Our starting design is a 63-residue minibinder with three helices, and it sits against a bacterial cupin domain.

The target sequence: MKIDVLTPSCNLSTIRDGRGGIFTWVPPEPIVEFNLLVMHPGKVRGLHYHPHFVEYLLFIDGQGALVTKDDFDDPDCPEEFIHVSRGVCTRTPAGVMHTVYAVTTLTFVAMLTRQWDHCDPPLVQVEPLPHTLEEKR

The starting binder: QDDIESLKQELRALAFLLRRVKDEEFRKIIKEQFKKVMEKMGEDPEGKKELGELSKFYEEVLR

Predicted complex (target, then binder):
Amino acid sequence: MKIDVLTPSCNLSTIRDGRGGIFTWVPPEPIVEFNLLVMHPGKVRGLHYHPHFVEYLLFIDGQGALVTKDDFDDPDCPEEFIHVSRGVCTRTPAGVMHTVYAVTTLTFVAMLTRQWDHCDPPLVQVEPLPHTLEEKR
Amino acid sequence: QDDIESLKQELRALAFLLRRVKDEEFRKIIKEQFKKVMEKMGEDPEGKKELGELSKFYEEVLR
């Protein structure tokens, strides 16, 4: 799986002292833009990739799925499902297709290695949204 | 009406996940939310009618 799930120096359940804890992720590349996203339950964002930057997601609250397929054009490439919730941090390389599904209200920070407005295009949509109740499976 | 369509869209997204997610703990979380949406939908007479018409589908999704 090309999307990385990043382990912090400590987790949210670890008490480092009586004040709480510090949980640290150290990206190997600089972050130059970040956004706070709030997704309502059942909403879907993505079915796209970013050709020009790496995207880190830090999930703050709620429950959801980050869905990816490393090679979208390969029918043998498996679809991967990452359970995302508070304290999960992911790194999505440039060119990697991904989609976020909100199960509950889902709150997260997106962190980019290049500014959105300086990228042309900032994303490439792979498929239209959304799915239906009667979708084939 | 927009509320009913929004709830239907939510059920579709959750059903997509339930057909594909294998982890039982994560599936339980998704099922819980699915049932909450159905309860919300059932608070409206039109939503309750839609739930009745699709009851077999919902039972299969939640299995």
């Amino acid at each position: 799986m090309k999307i990385d799930v990043l382990t912090p120096s400590c987790n949210l359940s670890t008490i480092r002292d009586g004040r709480g804890g510090i949980f640290t992720w150290v990206p190997p590349e600089p972050i130059v833009e970040f956004n706070l996203l709030v997704m309502h339950p059942g909403k879907v964002r993505g079915l796209h990739y970013h050709p020009h930057f790496v995207e880190y997601l830090l999930f703050i609250d709620g429950q959801g799925a980050l869905v990816t397929k490393d090679d979208f054009d390969d029918p043998d490439c498996p679809e991967e499902f990452i359970h995302v919730s508070r304290g999960v941090c992911t790194r999505t390389p440039a060119g990697v297709m991904h989609t976020v599904y909100a199960v509950t209200t889902l709150t997260f920070v997106a962190m980019l290695t290049r500014q959105w407005d300086h990228c042309d295009p900032p994303l490439v949509q792979v498929e239209p949204l959304p799915h239906t109740l009667e979708e084939k499976r | 009406q927009d509320d009913i369509e929004s709830l239907k869209q939510e059920l579709r997204a959750l059903a997509f996940l339930l057909r594909r997610v294998k982890d039982e703990e994560f599936r339980k979380i998704i099922k819980e939310q699915f049932k909450k949406v159905m309860e919300k939908m059932g608070e409206d007479p039109e939503g309750k009618k839609e739930l009745g018409e699709l009851s077999k589908f919902y039972e299969e999704v939640l299995r």

Helix 1 lies across the target's strands, with binder A13, F16 and L17 gathered around target Y101. From helix 2, F26, I30 and Q33 meet target V103, while helix 3 makes only a small contribution. All the structures and effects we discuss are computed, from models assessed at the interface, and none is measured. Replacements are always in the binder, and each step is compared with the baseline, the best design so far.

We begin with A13D, and predicted affinity is lower. The alanine in helix 1 rests against target G42 and Y101. Aspartate keeps Y101 and trades G42 for V44, while binder S6 loses its hydrogen bond to target K43. A short, charged side chain may be costly to shield from water here. We keep alanine.

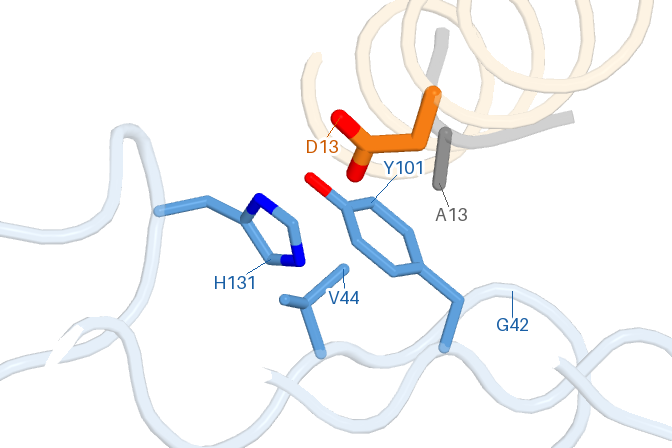
A13D near target G42, V44 and Y101, with the old side chain in gray, the new one in orange and target residues in blue. Only one of the repeated predictions is pictured each time, with dashes for its possible hydrogen bonds; the text goes by what most predictions agree on, which may be fewer bonds.

The next replacement, Q33R, is predicted to be harmful. Glutamine in helix 2 touches target V103, and arginine reaches P41 as well. Neither nonpolar neighbor can balance its charge, which may be why the added contact doesn't pay.

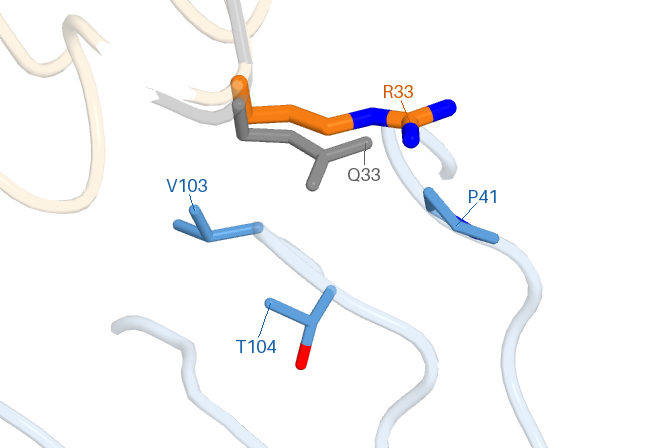
Q33R beside target P41, V103 and T104.

With E10D, predicted affinity is higher. This helix 1 glutamate lies against target P41 and G42. Aspartate, one carbon shorter, gives up P41 but forms a salt bridge with target K43. The charge is unchanged, so the gain probably comes from placing it better. D10 enters the baseline.

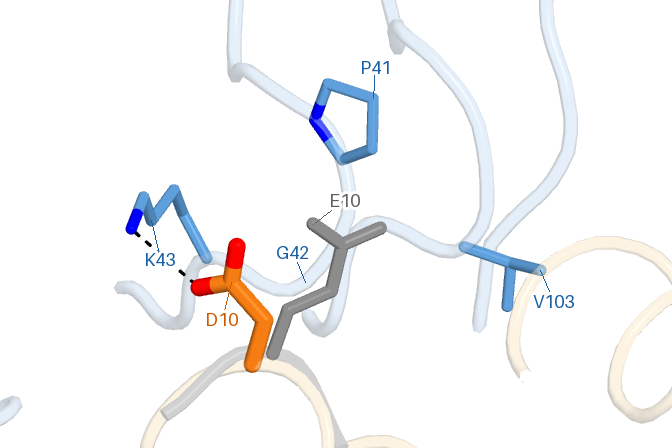
E10D with target P41, G42, K43 and V103.

F26N lowers predicted affinity. The phenylalanine in helix 2 covers target G64, A65, H83 and V103. Asparagine retains V103 and hydrogen-bonds to Q63, but the pose shifts, and helix 1 loses contacts with target G42, K43 and V103. A hydrogen bond seems a poor exchange for the ring's broad surface.

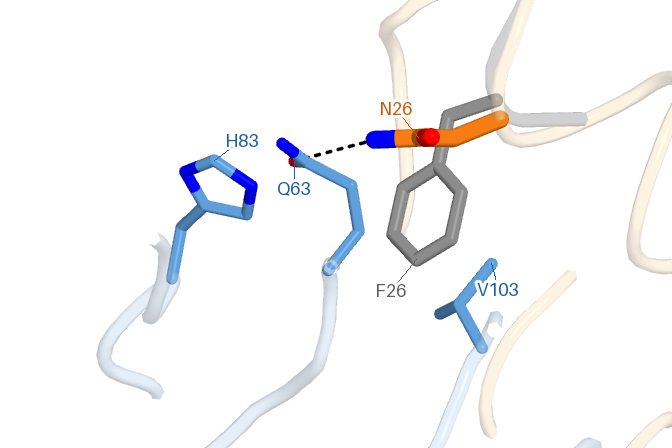
F26N near target Q63, H83 and V103, with the old binder overlaid on the new pose.

Now we combine A13Q and F26S, and predicted affinity is far lower. No reliable pose emerges, so there are no new contacts to read. Serine removes the ring at 26, as asparagine did, but we cannot separate that from putting glutamine where alanine met target Y101.

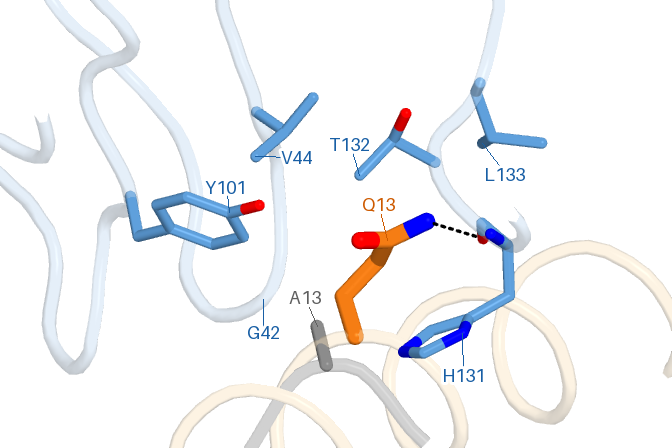
The A13Q site, with target G42, V44, Y101 and H131 among its neighbors.

Back in helix 1, F16Q is predicted to be harmful. Phenylalanine sits against the aromatic target residues F81 and Y101, whereas glutamine finds no lasting partner. Binder R20 gains a hydrogen bond to Y101, apparently too little to make up for the lost aromatic packing.

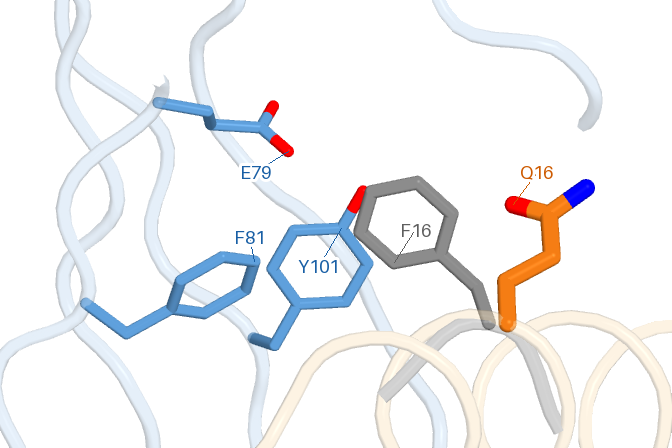
F16Q facing target E79, F81 and Y101.

Pairing Q33R with E53K is predicted to be very harmful. Q33 touches target P41 and V103 in this baseline, and E53, in helix 3, has no regular contact. Both replacements make the binder more positive, but the model cannot place it with confidence, so the cause stays uncertain.

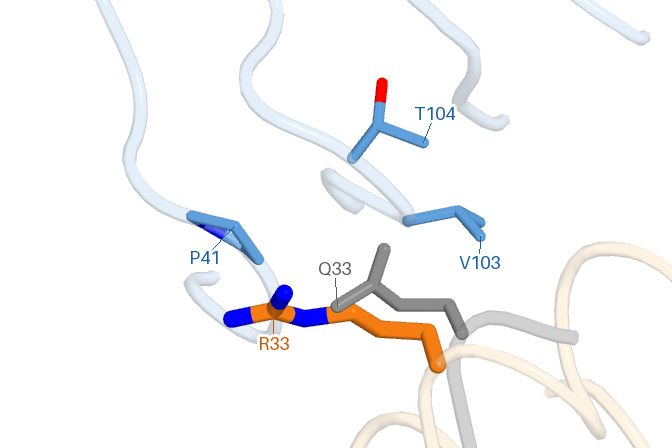
The Q33R site in the paired replacement, with target P41, V103 and T104.

A13R together with Q33N leaves predicted affinity about the same. Arginine keeps alanine's contact with target Y101, adds V44 and H131, and hydrogen-bonds to the backbone of G42, though it also nears the positive K43. Asparagine keeps target V103 and swaps P41 for T104. Gains and costs may cancel. Evidently position 13 can hold a long side chain, at least in this pairing, but the baseline stands.

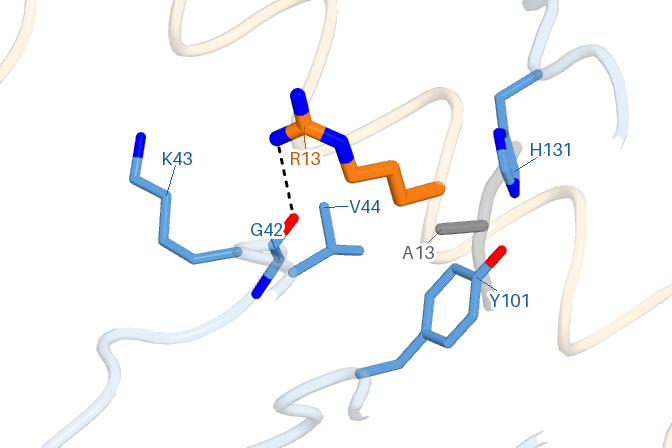
A13R among target G42, K43, V44, Y101 and H131.

For F16M with L17A, predicted affinity drops sharply, and the pose is too uncertain to interpret. Both original residues touch target F81 and Y101, and the leucine also reaches A65. Losing a ring and most of its neighbor plausibly hollows out this hydrophobic patch, though we cannot divide the blame.

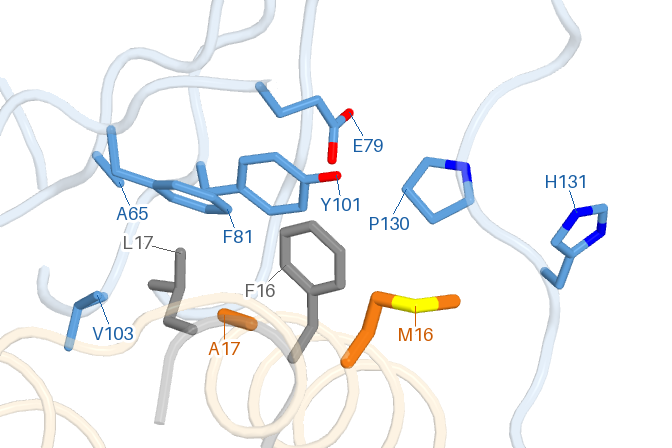
F16M and L17A near target A65, F81, Y101 and V103.

V21A, in the loop after helix 1, is predicted to be helpful. Valine has no consistent target contact, yet the smaller alanine touches F81. Binder F16 moves from target F81 to V67 and F72, and both L17 and F26 lose target A65. Perhaps less bulk lets the loop settle closer. We carry A21 forward.

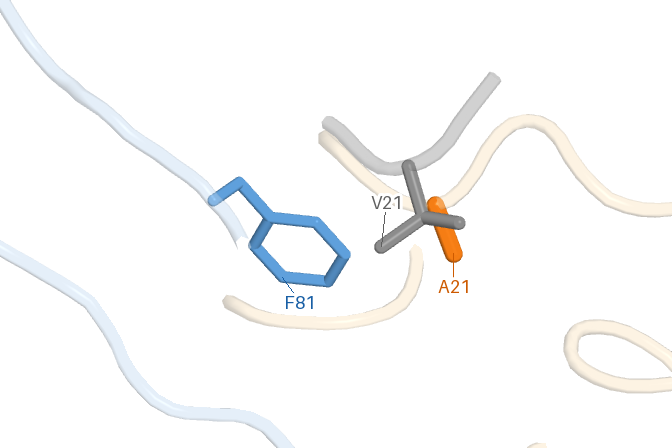
V21A next to target F81.

The step to D2Q is predicted to be harmless. Neither side chain engages the target from this spot at the start of the binder. A salt bridge appears elsewhere, between binder R19 and target E135, without a clear benefit, so D2 stays.

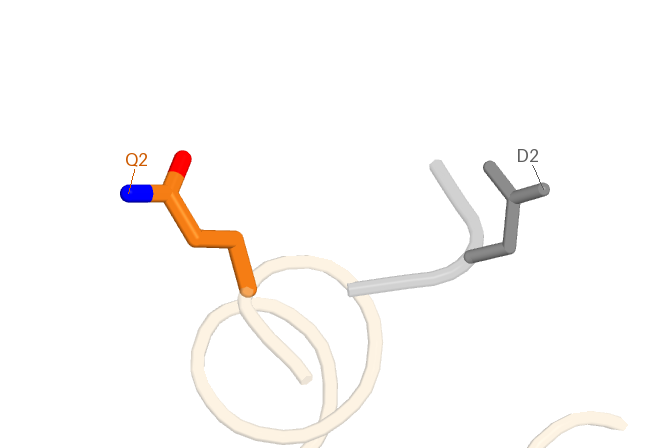
D2Q with the old binder overlaid on the new pose and no target residue close enough to draw.

I29F makes predicted affinity much lower. Both side chains touch target Q63 from helix 2, so the local contact doesn't explain it. Farther away, binder A21 loses target F81 and F16 loses F72. The larger ring may disturb how the helices sit, but that is a guess.

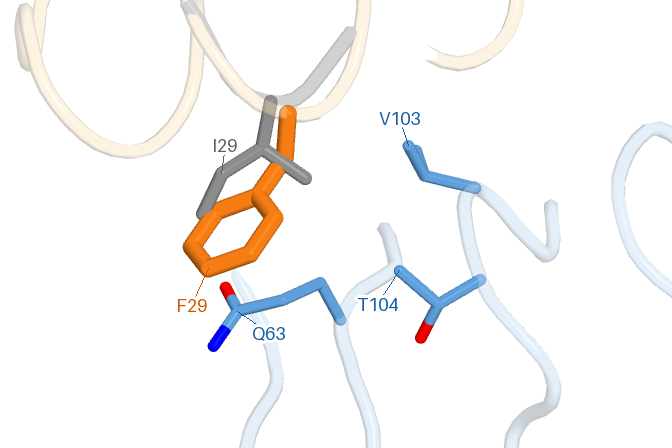
I29F beside target Q63, V103 and T104.

Next come Q9E and L17V, both in helix 1, and predicted affinity rises. Q9 only grazes target H131 and T132, while glutamate settles against H131. Valine keeps leucine's contacts with target F81 and Y101 and recovers A65. Binder L14 gains target G42 and F26 gains Q63, although the A21 contact with F81 and the F16 contact with F72 disappear. A compact hydrophobic residue may seat the helix better, but neither replacement is tested alone. Both join the baseline.

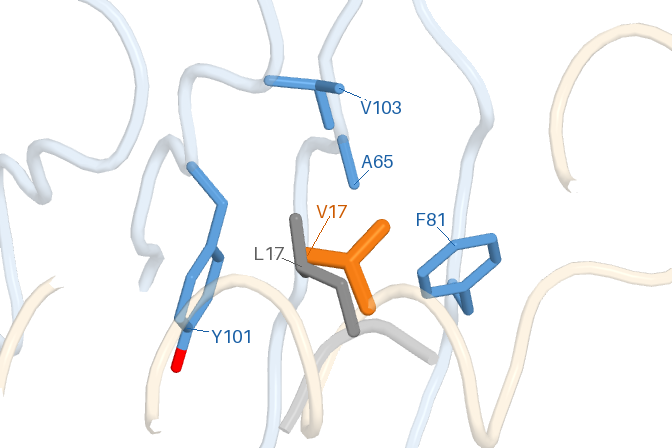
L17V against target A65, F81, Y101 and V103.

F26Q is predicted to be strongly harmful. The ring now spans target Q63, G64, F81, H83 and V103, and glutamine retains only H83. As with asparagine and serine, a polar side chain seems unable to cover this surface.

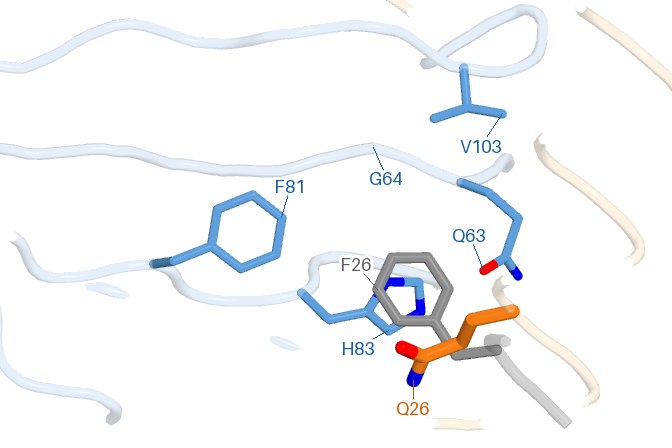
F26Q with target Q63, G64, F81, H83 and V103.

With I29V, predicted affinity is essentially unchanged. Valine touches target Q63 just as isoleucine does, suggesting that the extra carbon adds little. The baseline keeps isoleucine.

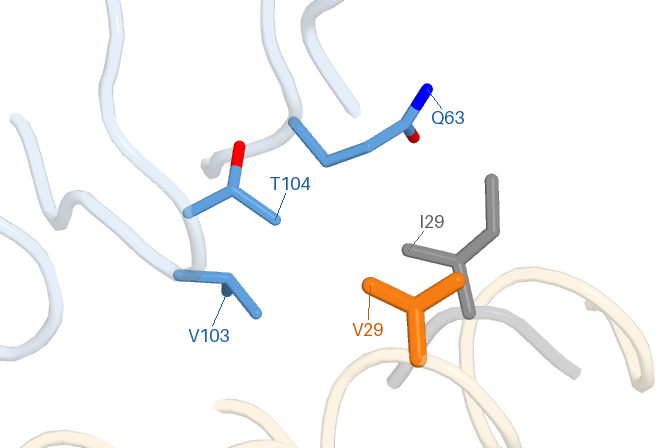
I29V near target Q63, V103 and T104.

E53K on its own is predicted to be harmless, and we keep glutamate. Neither residue holds a contact with the target from helix 3. That points toward Q33R, or the combination, as the trouble in the earlier pair, although the baseline has since changed.

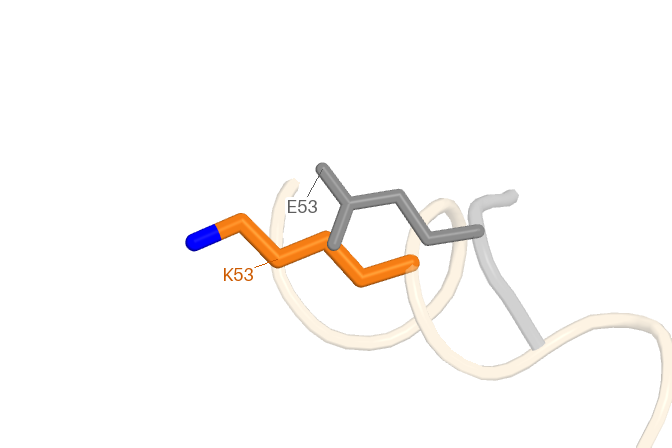
E53K, with no target residue near enough to show.

The best design overall carries Q9E, E10D, L17V and V21A. Its modelled interface is confident, and its predicted affinity is far higher than that of the start.

Its sequence: QDDIESLKEDLRALAFVLRRAKDEEFRKIIKEQFKKVMEKMGEDPEGKKELGELSKFYEEVLR

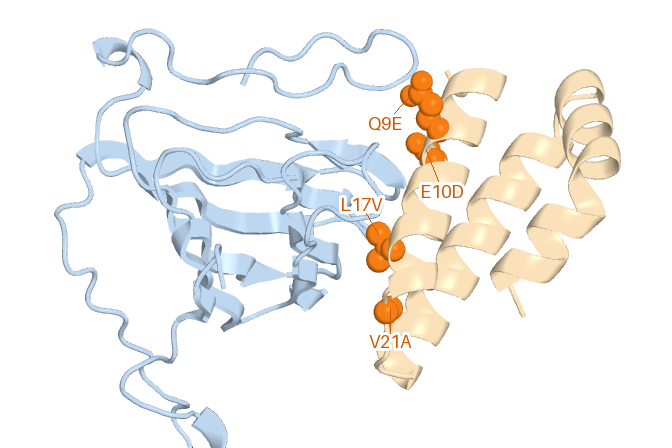
The whole final complex, with the target in pale blue, the binder in pale orange and the changed side chains as orange spheres.

So what does this target want? The predictions favor a hydrophobic center over target A65, F81, Y101 and V103. On the binder, that means aromatic rings at 16 and 26 and a compact aliphatic residue at 17, supported by L14 and I30. At the rim they favor aspartate at 10 to pair with target K43, alongside the hydrogen bond from S6, and they retain R20 opposite target E79. Alanine suits 21, and either isoleucine or valine suits 29. Glutamate at 9 and valine at 17 are supported only as a pair.

The predictions argue against polar replacements for either ring, trimming 16 and 17 together, aspartate at 13, phenylalanine at 29 and arginine at 33. Positions 2 and 53, away from the target, tolerate the changes tried there.